# A helical minibinder against a bacterial HD-GYP protein

The starting design is a 71-residue minibinder that lays its first two helices across a largely hydrophobic patch of a bacterial HD-GYP domain-containing protein. All structures and effects here come from computer prediction, and none has been checked by experiment.

Target: MAGLVEMRDPYTAGHQVRVADLAVAIAKQMGLPEEQVHAIHLAGTVHDLGKIKIPAEILSKPGKITDLEFGLIKVHPQAGYDILKGINFPWPIALMVLQHHERFDGSGYPQGLKGEAILLEARILGVADMVEAMSSHRPYRPGLGIEIALAEITKQRGIYFDPQVVDACLALFCEQHYSFRI

Starting design: MMKELYIRVDFVALEIAKAIGKYKGLSEPEIEEAKKKVKKQLFDGYLKFYDNMDEDEKEEFLEFYKKVFNQ

Folding the sequences together gives this model.
Amino acid sequence: MAGLVEMRDPYTAGHQVRVADLAVAIAKQMGLPEEQVHAIHLAGTVHDLGKIKIPAEILSKPGKITDLEFGLIKVHPQAGYDILKGINFPWPIALMVLQHHERFDGSGYPQGLKGEAILLEARILGVADMVEAMSSHRPYRPGLGIEIALAEITKQRGIYFDPQVVDACLALFCEQHYSFRI
Amino acid sequence: MMKELYIRVDFVALEIAKAIGKYKGLSEPEIEEAKKKVKKQLFDGYLKFYDNMDEDEKEEFLEFYKKVFNQ
């Protein structure tokens, strides 16, 4: 399963394109202005730049992963921010990427931001990223993977995920028949 | 491994340059120049993680880095 997902997503038909497409659809469903939708599209396209491969010696070493090594795994939103912050974007793209693993209840990372302290665009990206990841890793029943993803965002509505973002996402799949094209 | 990173960075640099170009009204030559600049900025960002790469990845990364910065 993990190797199959990795092979399916090497360049143009991948996770980032599908996440960006869903994030845009959610933003439009919420009635956000065109310029903000454009910024969300770009943020979705670049959101995974900070996924740096963990050194092989950490993964293959005998014994337990240290707290420091685990901390390096959890810093990939910070890594994305650091890669992007030098680029003079007209939108806070680096901050959107930094925050896309924050959770609405404050249990996320890297800063532990809660509620509306998280950029709205990052709250949208978080839902889109989660839905794409869960639907992609449920390989043998089309729609069944998406049903499990939608059940999860419903379960975590107002907990991990912004209720308004969840409701827009659910409306897309249940009322407007959105599907991942790529 | 590092080949896929190079391809991804090239794609992302173009998408960033296009997005900024659309917003600022840049010409195609200005977008192409912006792409080159963004590509260098992205590779420079990834250099911060050099020590986390294995020896084969380090060699491959440095090869791509030199190509980008010697343009």

On binder helix 1, V12, E15, I16 and A19 cover the target's L42, T45, V46 and L49, with I16 also reaching the target's loop residues I87 and F89. Helix 2 sets Q41, L42, Y46 and F49 against a surface that includes target I52, I83 and I87. From helix 3, E57 forms a salt bridge with target K53.

Each mutant is compared with the parent sequence, the best design so far. Residues belong to the binder unless marked as the target's.

## The rim at target W91 and the hydrophobic center

Y23 rests against target E35, P90 and W91, and N52 against target P55. What does Y23H/N52L do?

Result: Predicted affinity rises, and both swaps enter the parent sequence. H23 stays on target P90 and W91 and hydrogen-bonds to target E35, while L52 has no lasting contact. The new bond is a plausible cause, though neither swap is tested alone.

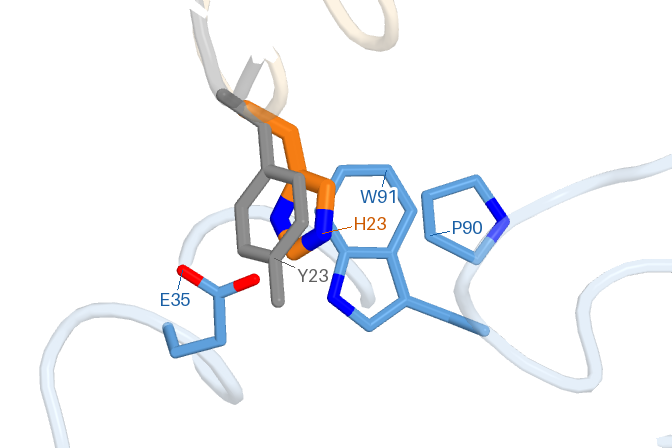
Y23H beside target E35, P90 and W91, with the old side chain gray, the new one orange and target residues blue. Only one of the repeated predictions is pictured each time, with dashes for its possible hydrogen bonds; some don't hold up in repeat predictions, and the text doesn't count them.

I16 nestles among target L42, V46, I87 and F89, and the binder's own L42 touches target I87. How does I16L/L42D fare?

Result: The pair is predicted to destabilize the complex severely and is dropped. No reliable binding arrangement emerges. A carboxylate beside isoleucine is probably costly, and leucine's different branching may also fit poorly.

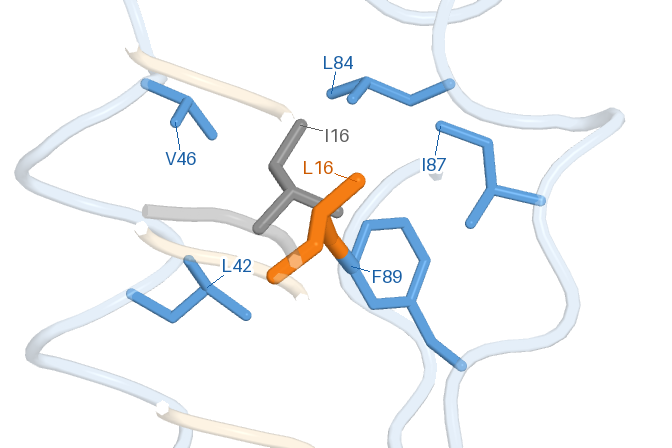
I16L among target L42, V46, I87 and F89.

V12 touches target L49. K48 hydrogen-bonds to the backbone of target D82, near the like charge of target K85. What follows from V12A/K48N?

Result: Predicted affinity holds about level, and the parent sequence stays. A12 still reaches target L49, N48 only grazes target D82, and F11 settles on target T45. Relief of charge repulsion may offset the lost bond.

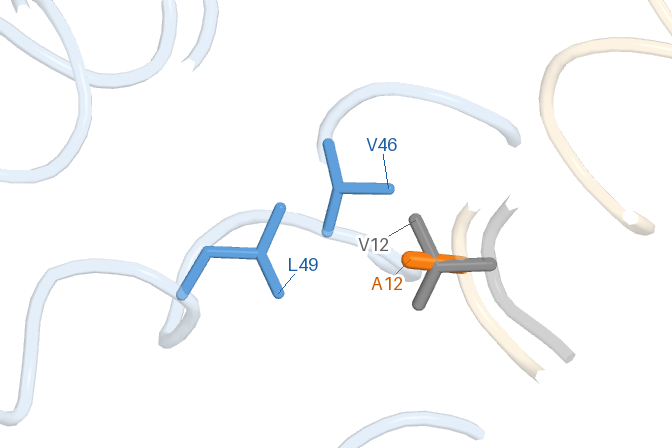
V12A next to target V46 and L49.

## Around target L49 and I87

R8 bonds to the backbone of target D48 and lies on target L49. Y46 bonds to the backbone of that same leucine and leans on target I83. What about R8E/Y46D?

Result: Predicted affinity falls steeply, so neither swap is kept. The binder cannot be placed with confidence. Carboxylates cannot donate hydrogen bonds as the old side chains can, which may be part of the cause.

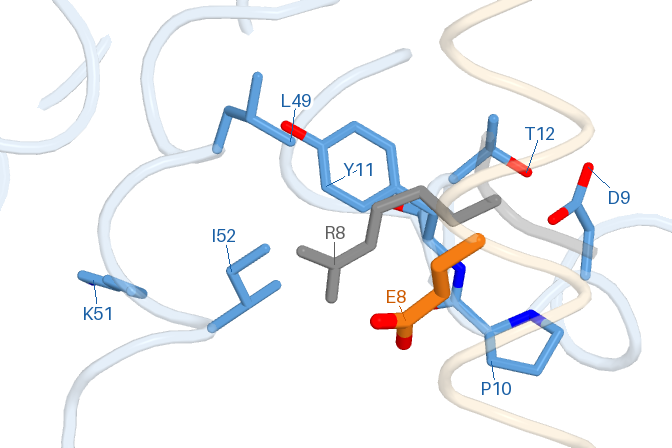
R8E near target D9, Y11, T12 and L49.

H23 holds its bond to target E35, while L42 covers target I87. Is H23N/L42P expected to help or hurt?

Result: It is expected to hurt badly and is set aside. The modelled pose is too uncertain to read. Proline probably disrupts helix 2, and asparagine offers no ring to target P90 and W91.

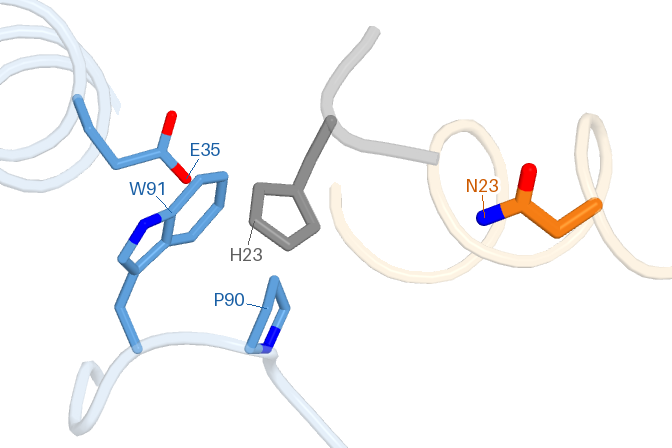
H23N, laid onto the parent's pose, with target E35, P90 and W91.

K22 lies along target H38 and hydrogen-bonds to it, and L42 again meets target I87. What happens with K22H/L42Y?

Result: This mutant is predicted to diminish binding greatly and is discarded, with no dependable pose. Tyrosine may be too bulky here. Three replacements of binder L42 have now fared poorly, suggesting a need for leucine, although each comes with a second swap.

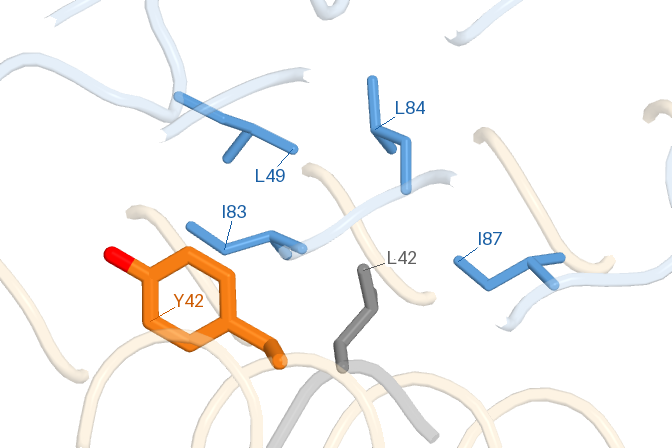
L42Y amid target L49, I83, L84 and I87.

## The start of helix 1

R8 and K48 bond to the target's backbone at D48 and D82, respectively. How does R8F/K48N compare?

Result: Predicted affinity falls, and the parent sequence stands. F8 lies against target Q16 and L49, and N48 has no regular partner. F11, V12 and Y46 gain packing, but both backbone bonds vanish. Since K48N was tolerated alongside V12A, phenylalanine is the likelier cause.

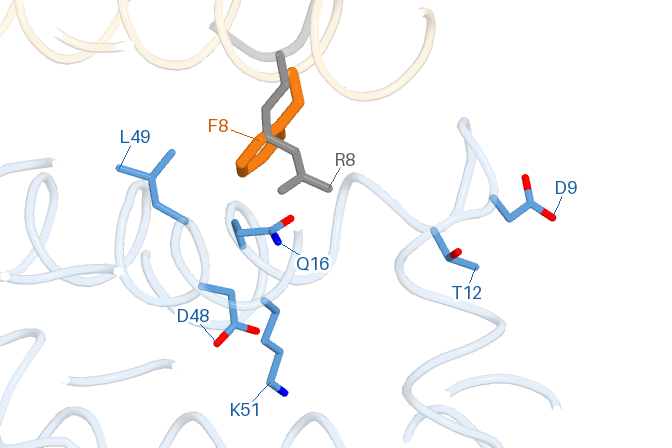
R8F beside target Q16, D48 and L49.

M1 makes no consistent contact, whereas R8 engages target D48 and L49. What does M1S/R8K bring?

Result: The swaps are predicted to boost binding, and both are carried forward. S1 stays off the target, and K8 merely brushes target Y11, T12, Q16, D48 and L49. The positive charge is retained, but the contacts do not explain the gain.

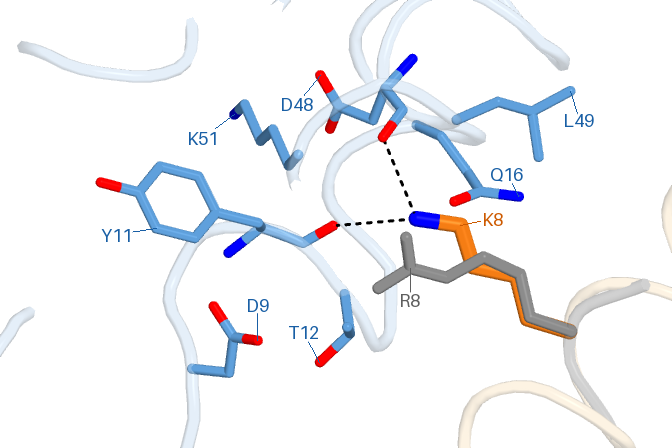
R8K with target Y11, T12, Q16, D48 and L49.

## The contact faces of helices 1 and 2

A19 tucks against target L42 and W91, one turn from H23 on target E35, P90 and W91. What is the effect of A19W/H23K?

Result: Predicted affinity drops sharply, and the mutant is passed over. W19 lies on target P90 and W91, leaving target L42, and K23 loses its hold on the rim. The large indole may crowd out its neighbor.

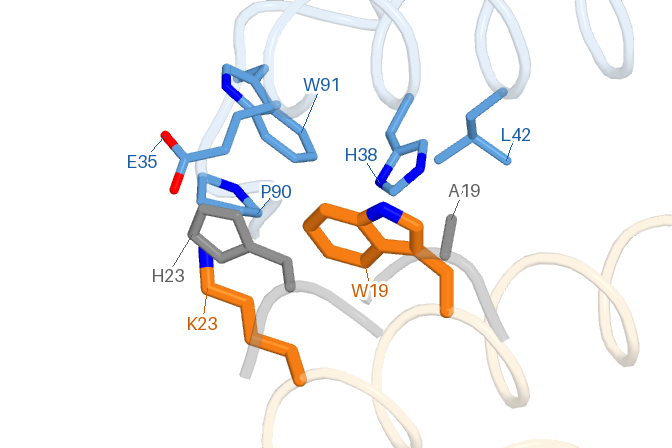
A19W/H23K near target E35, L42, P90 and W91.

G45 skims target I83, and F49 fits among target I52, A79 and I83. How does G45Q/F49Y do?

Result: It is predicted to impair binding and is not retained. Q45 meets target I83, while Y49 contacts target K53 and I83. Q41 no longer packs against target I87, and K48 loses its backbone bond, so the added bulk may displace helix 2.

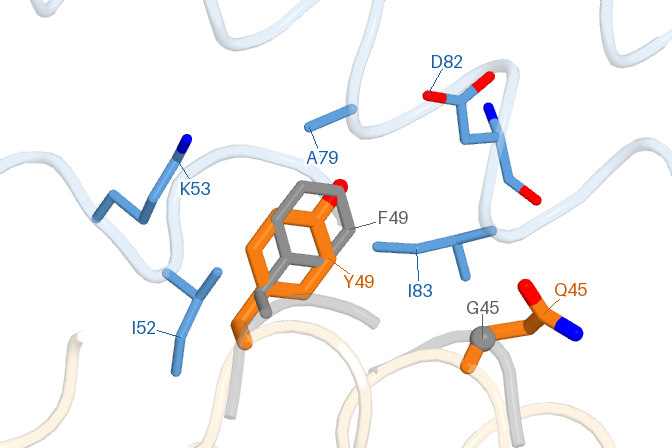
G45Q/F49Y with target I52, K53, A79 and I83.

Q41 and Y46 bond to the target's backbone at G86 and L49 while touching target I87 and I83, respectively. What comes of Q41M/Y46D?

Result: The swaps are predicted to destabilize the complex greatly, and neither is kept. No trustworthy pose is found. Neither new side chain is likely to reproduce those bonds, and aspartate again brings charge to a nonpolar surface.

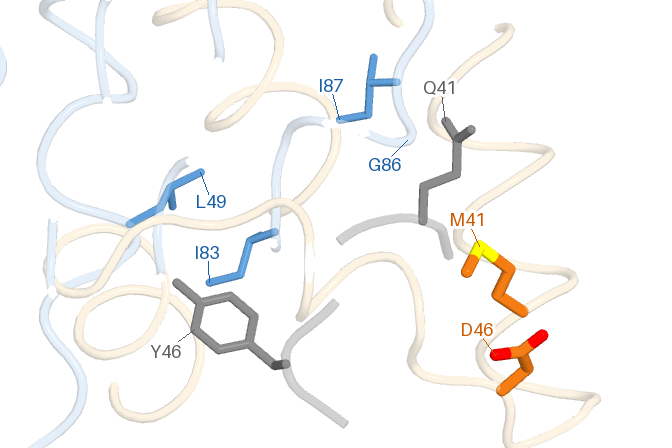
Q41M/Y46D, laid onto the parent's pose, with target L49, I83, G86 and I87.

I20 lightly touches the target loop from I87 to P90, and Y46 bonds to target L49. What does I20L/Y46W change?

Result: Predicted affinity falls a long way, leaving the parent sequence in place. L20 meets target P90, and W46 spreads over target L49, I52 and I83 without the hydrogen bond. L5 and F49 find new contacts, but I16 loses target I87 and F49 loses target I52. Extra surface apparently cannot replace the original fit.

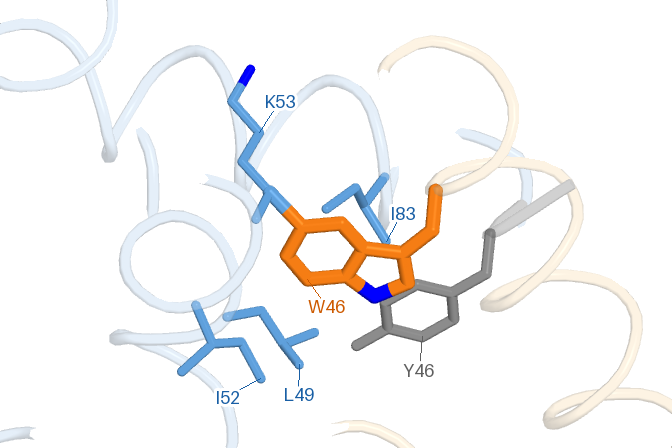
Y46W among target L49, I52, K53 and I83.

K8 has only glancing contacts around target Y11 and L49, as does I20 around target F89. What about K8Y/I20A?

Result: This pair is expected to hurt severely and is dropped. Y8 rests on target Y11, Q16 and L49, and F11 and Y46 gain packing. However, A20 loses touch with the target, and Q41 loses its bond to target G86. The binder may be tilting away from that loop.

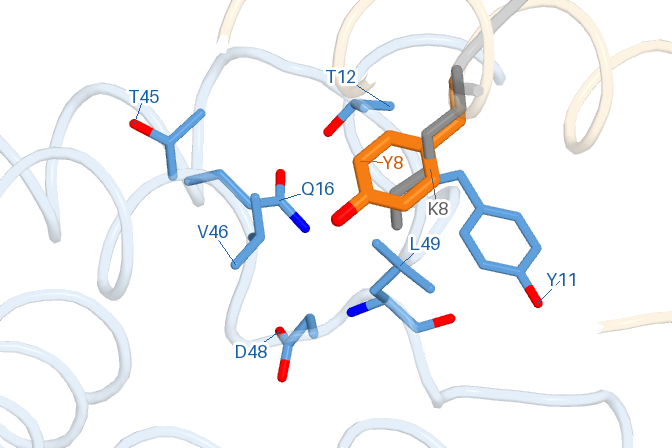
K8Y beside target Y11, Q16 and L49.

H23 hydrogen-bonds to target E35, and Y46 to the backbone of target L49. Where does H23D/Y46F lead?

Result: A large fall in predicted affinity rules it out. D23 scarcely reaches target P90, F46 sits on target I52 and I83, and F49 loses target I52. Both hydrogen bonds are gone and aspartate may repel target E35, so either swap could be responsible.

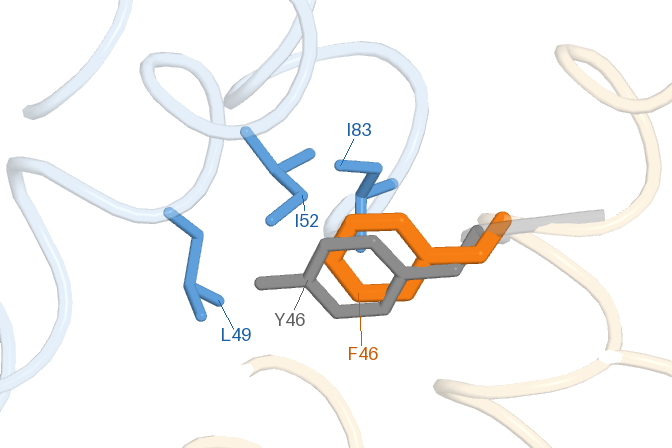
Y46F with target L49, I52 and I83.

I16 contacts target L42, V46, I87 and F89, and F49 contacts target I52, A79 and I83. How does I16M/F49L fare?

Result: It is predicted to diminish binding sharply and is discarded. The new leucine keeps the ring's partners, but M16 loses target I87, and Q41 and K48 lose their backbone bonds. Shape seems to matter here as well as hydrophobicity.

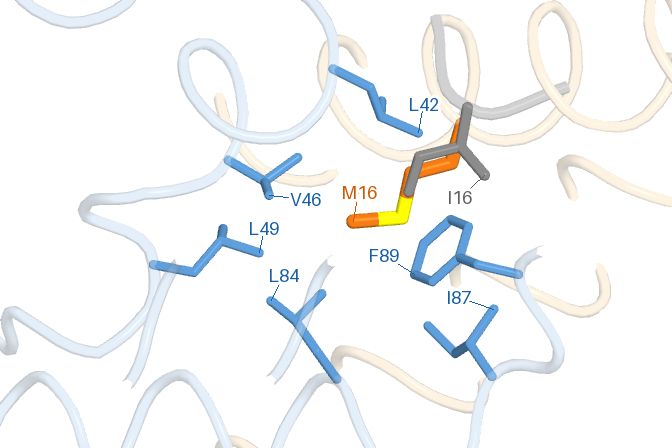
I16M among target L42, V46, I87 and F89.

## The flanks near target Q16 and I52

F11 grazes target Q16 and T45, and E57 pairs with target K53. What does F11S/E57D do?

Result: Predicted affinity is essentially unchanged, and the parent sequence stays. S11 makes no lasting contact, and the shorter D57 hardly reaches target K53. Both the ring and the salt bridge appear dispensable.

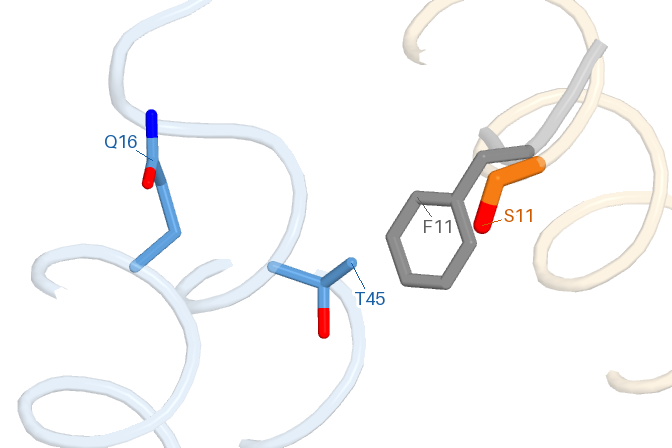
F11S near target Q16 and T45.

With F11 just reaching target Q16 and T45, and F49 seated on target I52, A79 and I83, what follows from F11N/F49I?

Result: The mutant is predicted to impair binding and is set aside. N11 is off the target, I49 misses target I52, and K48 loses its backbone bond. Because position 11 tolerated serine, the missing ring at 49 is the more probable cause.

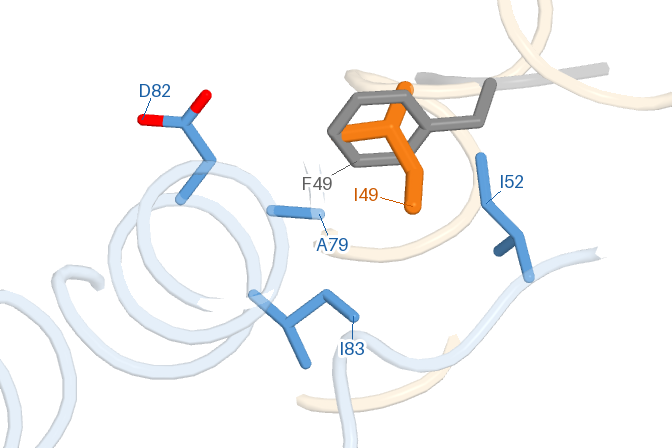
F49I with target I52, A79, D82 and I83.

E4 has no regular partner, and K8 lightly touches the target around Y11 and L49. What is the effect of E4N/K8R?

Result: The swaps are expected neither to help nor to hurt appreciably, and are not adopted. N4 hydrogen-bonds to target D9, and R8 lies on target Y11 and L49. These edge contacts may be too exposed to add much.

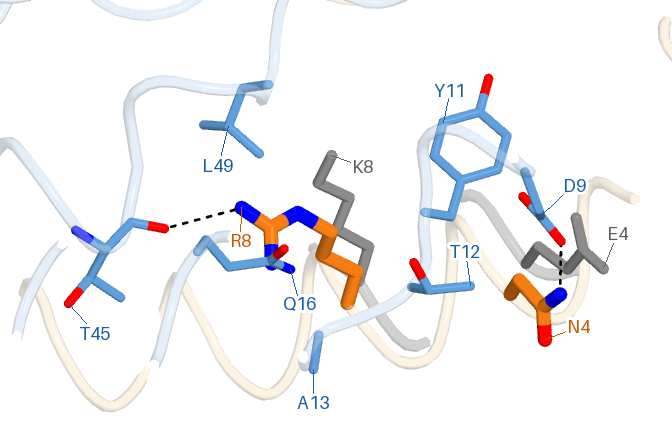
E4N/K8R near target D9, Y11 and L49.

## The whole interface

The best design carries M1S/R8K/Y23H/N52L. Its interface is modelled with confidence, and its predicted affinity is far above that of the start.

Final design: SMKELYIKVDFVALEIAKAIGKHKGLSEPEIEEAKKKVKKQLFDGYLKFYDLMDEDEKEEFLEFYKKVFNQ

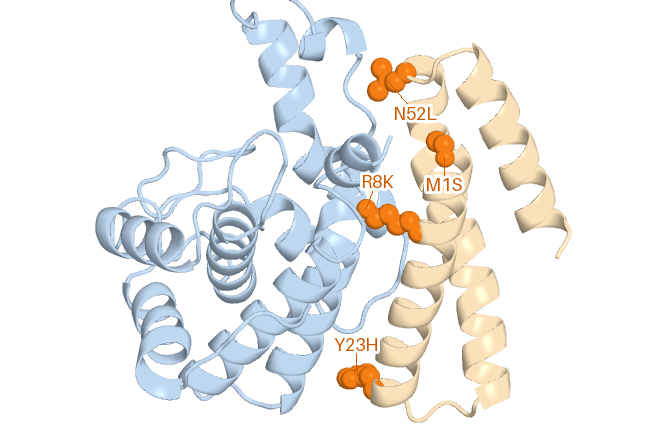
The final complex, with the target pale blue, the binder pale orange and side chains that differ from the start as orange spheres.

Since all swaps come in pairs, preferences at single positions are inferences. The predictions favor a closely fitted hydrophobic center: isoleucine at 16 and leucine at 42 against target I87, a small alanine at 19, and phenylalanine at 49 spanning target I52, A79 and I83. Around it, they favor side chains that both pack and hydrogen-bond, namely H23 to target E35, Q41 to the backbone of target G86, and Y46 to the backbone of target L49. Lysine or arginine suits position 8, while positions 4, 11, 12, 48 and 57 show some tolerance.

The predictions disfavor acidic residues at 8, 23, 42 and 46, proline in helix 2, aromatic rings at 8, and added bulk at 19, 42 or 45. Even conservative swaps at 16, 20, 46 and 49 accompany losses in predicted affinity, so the favored designs preserve those shapes.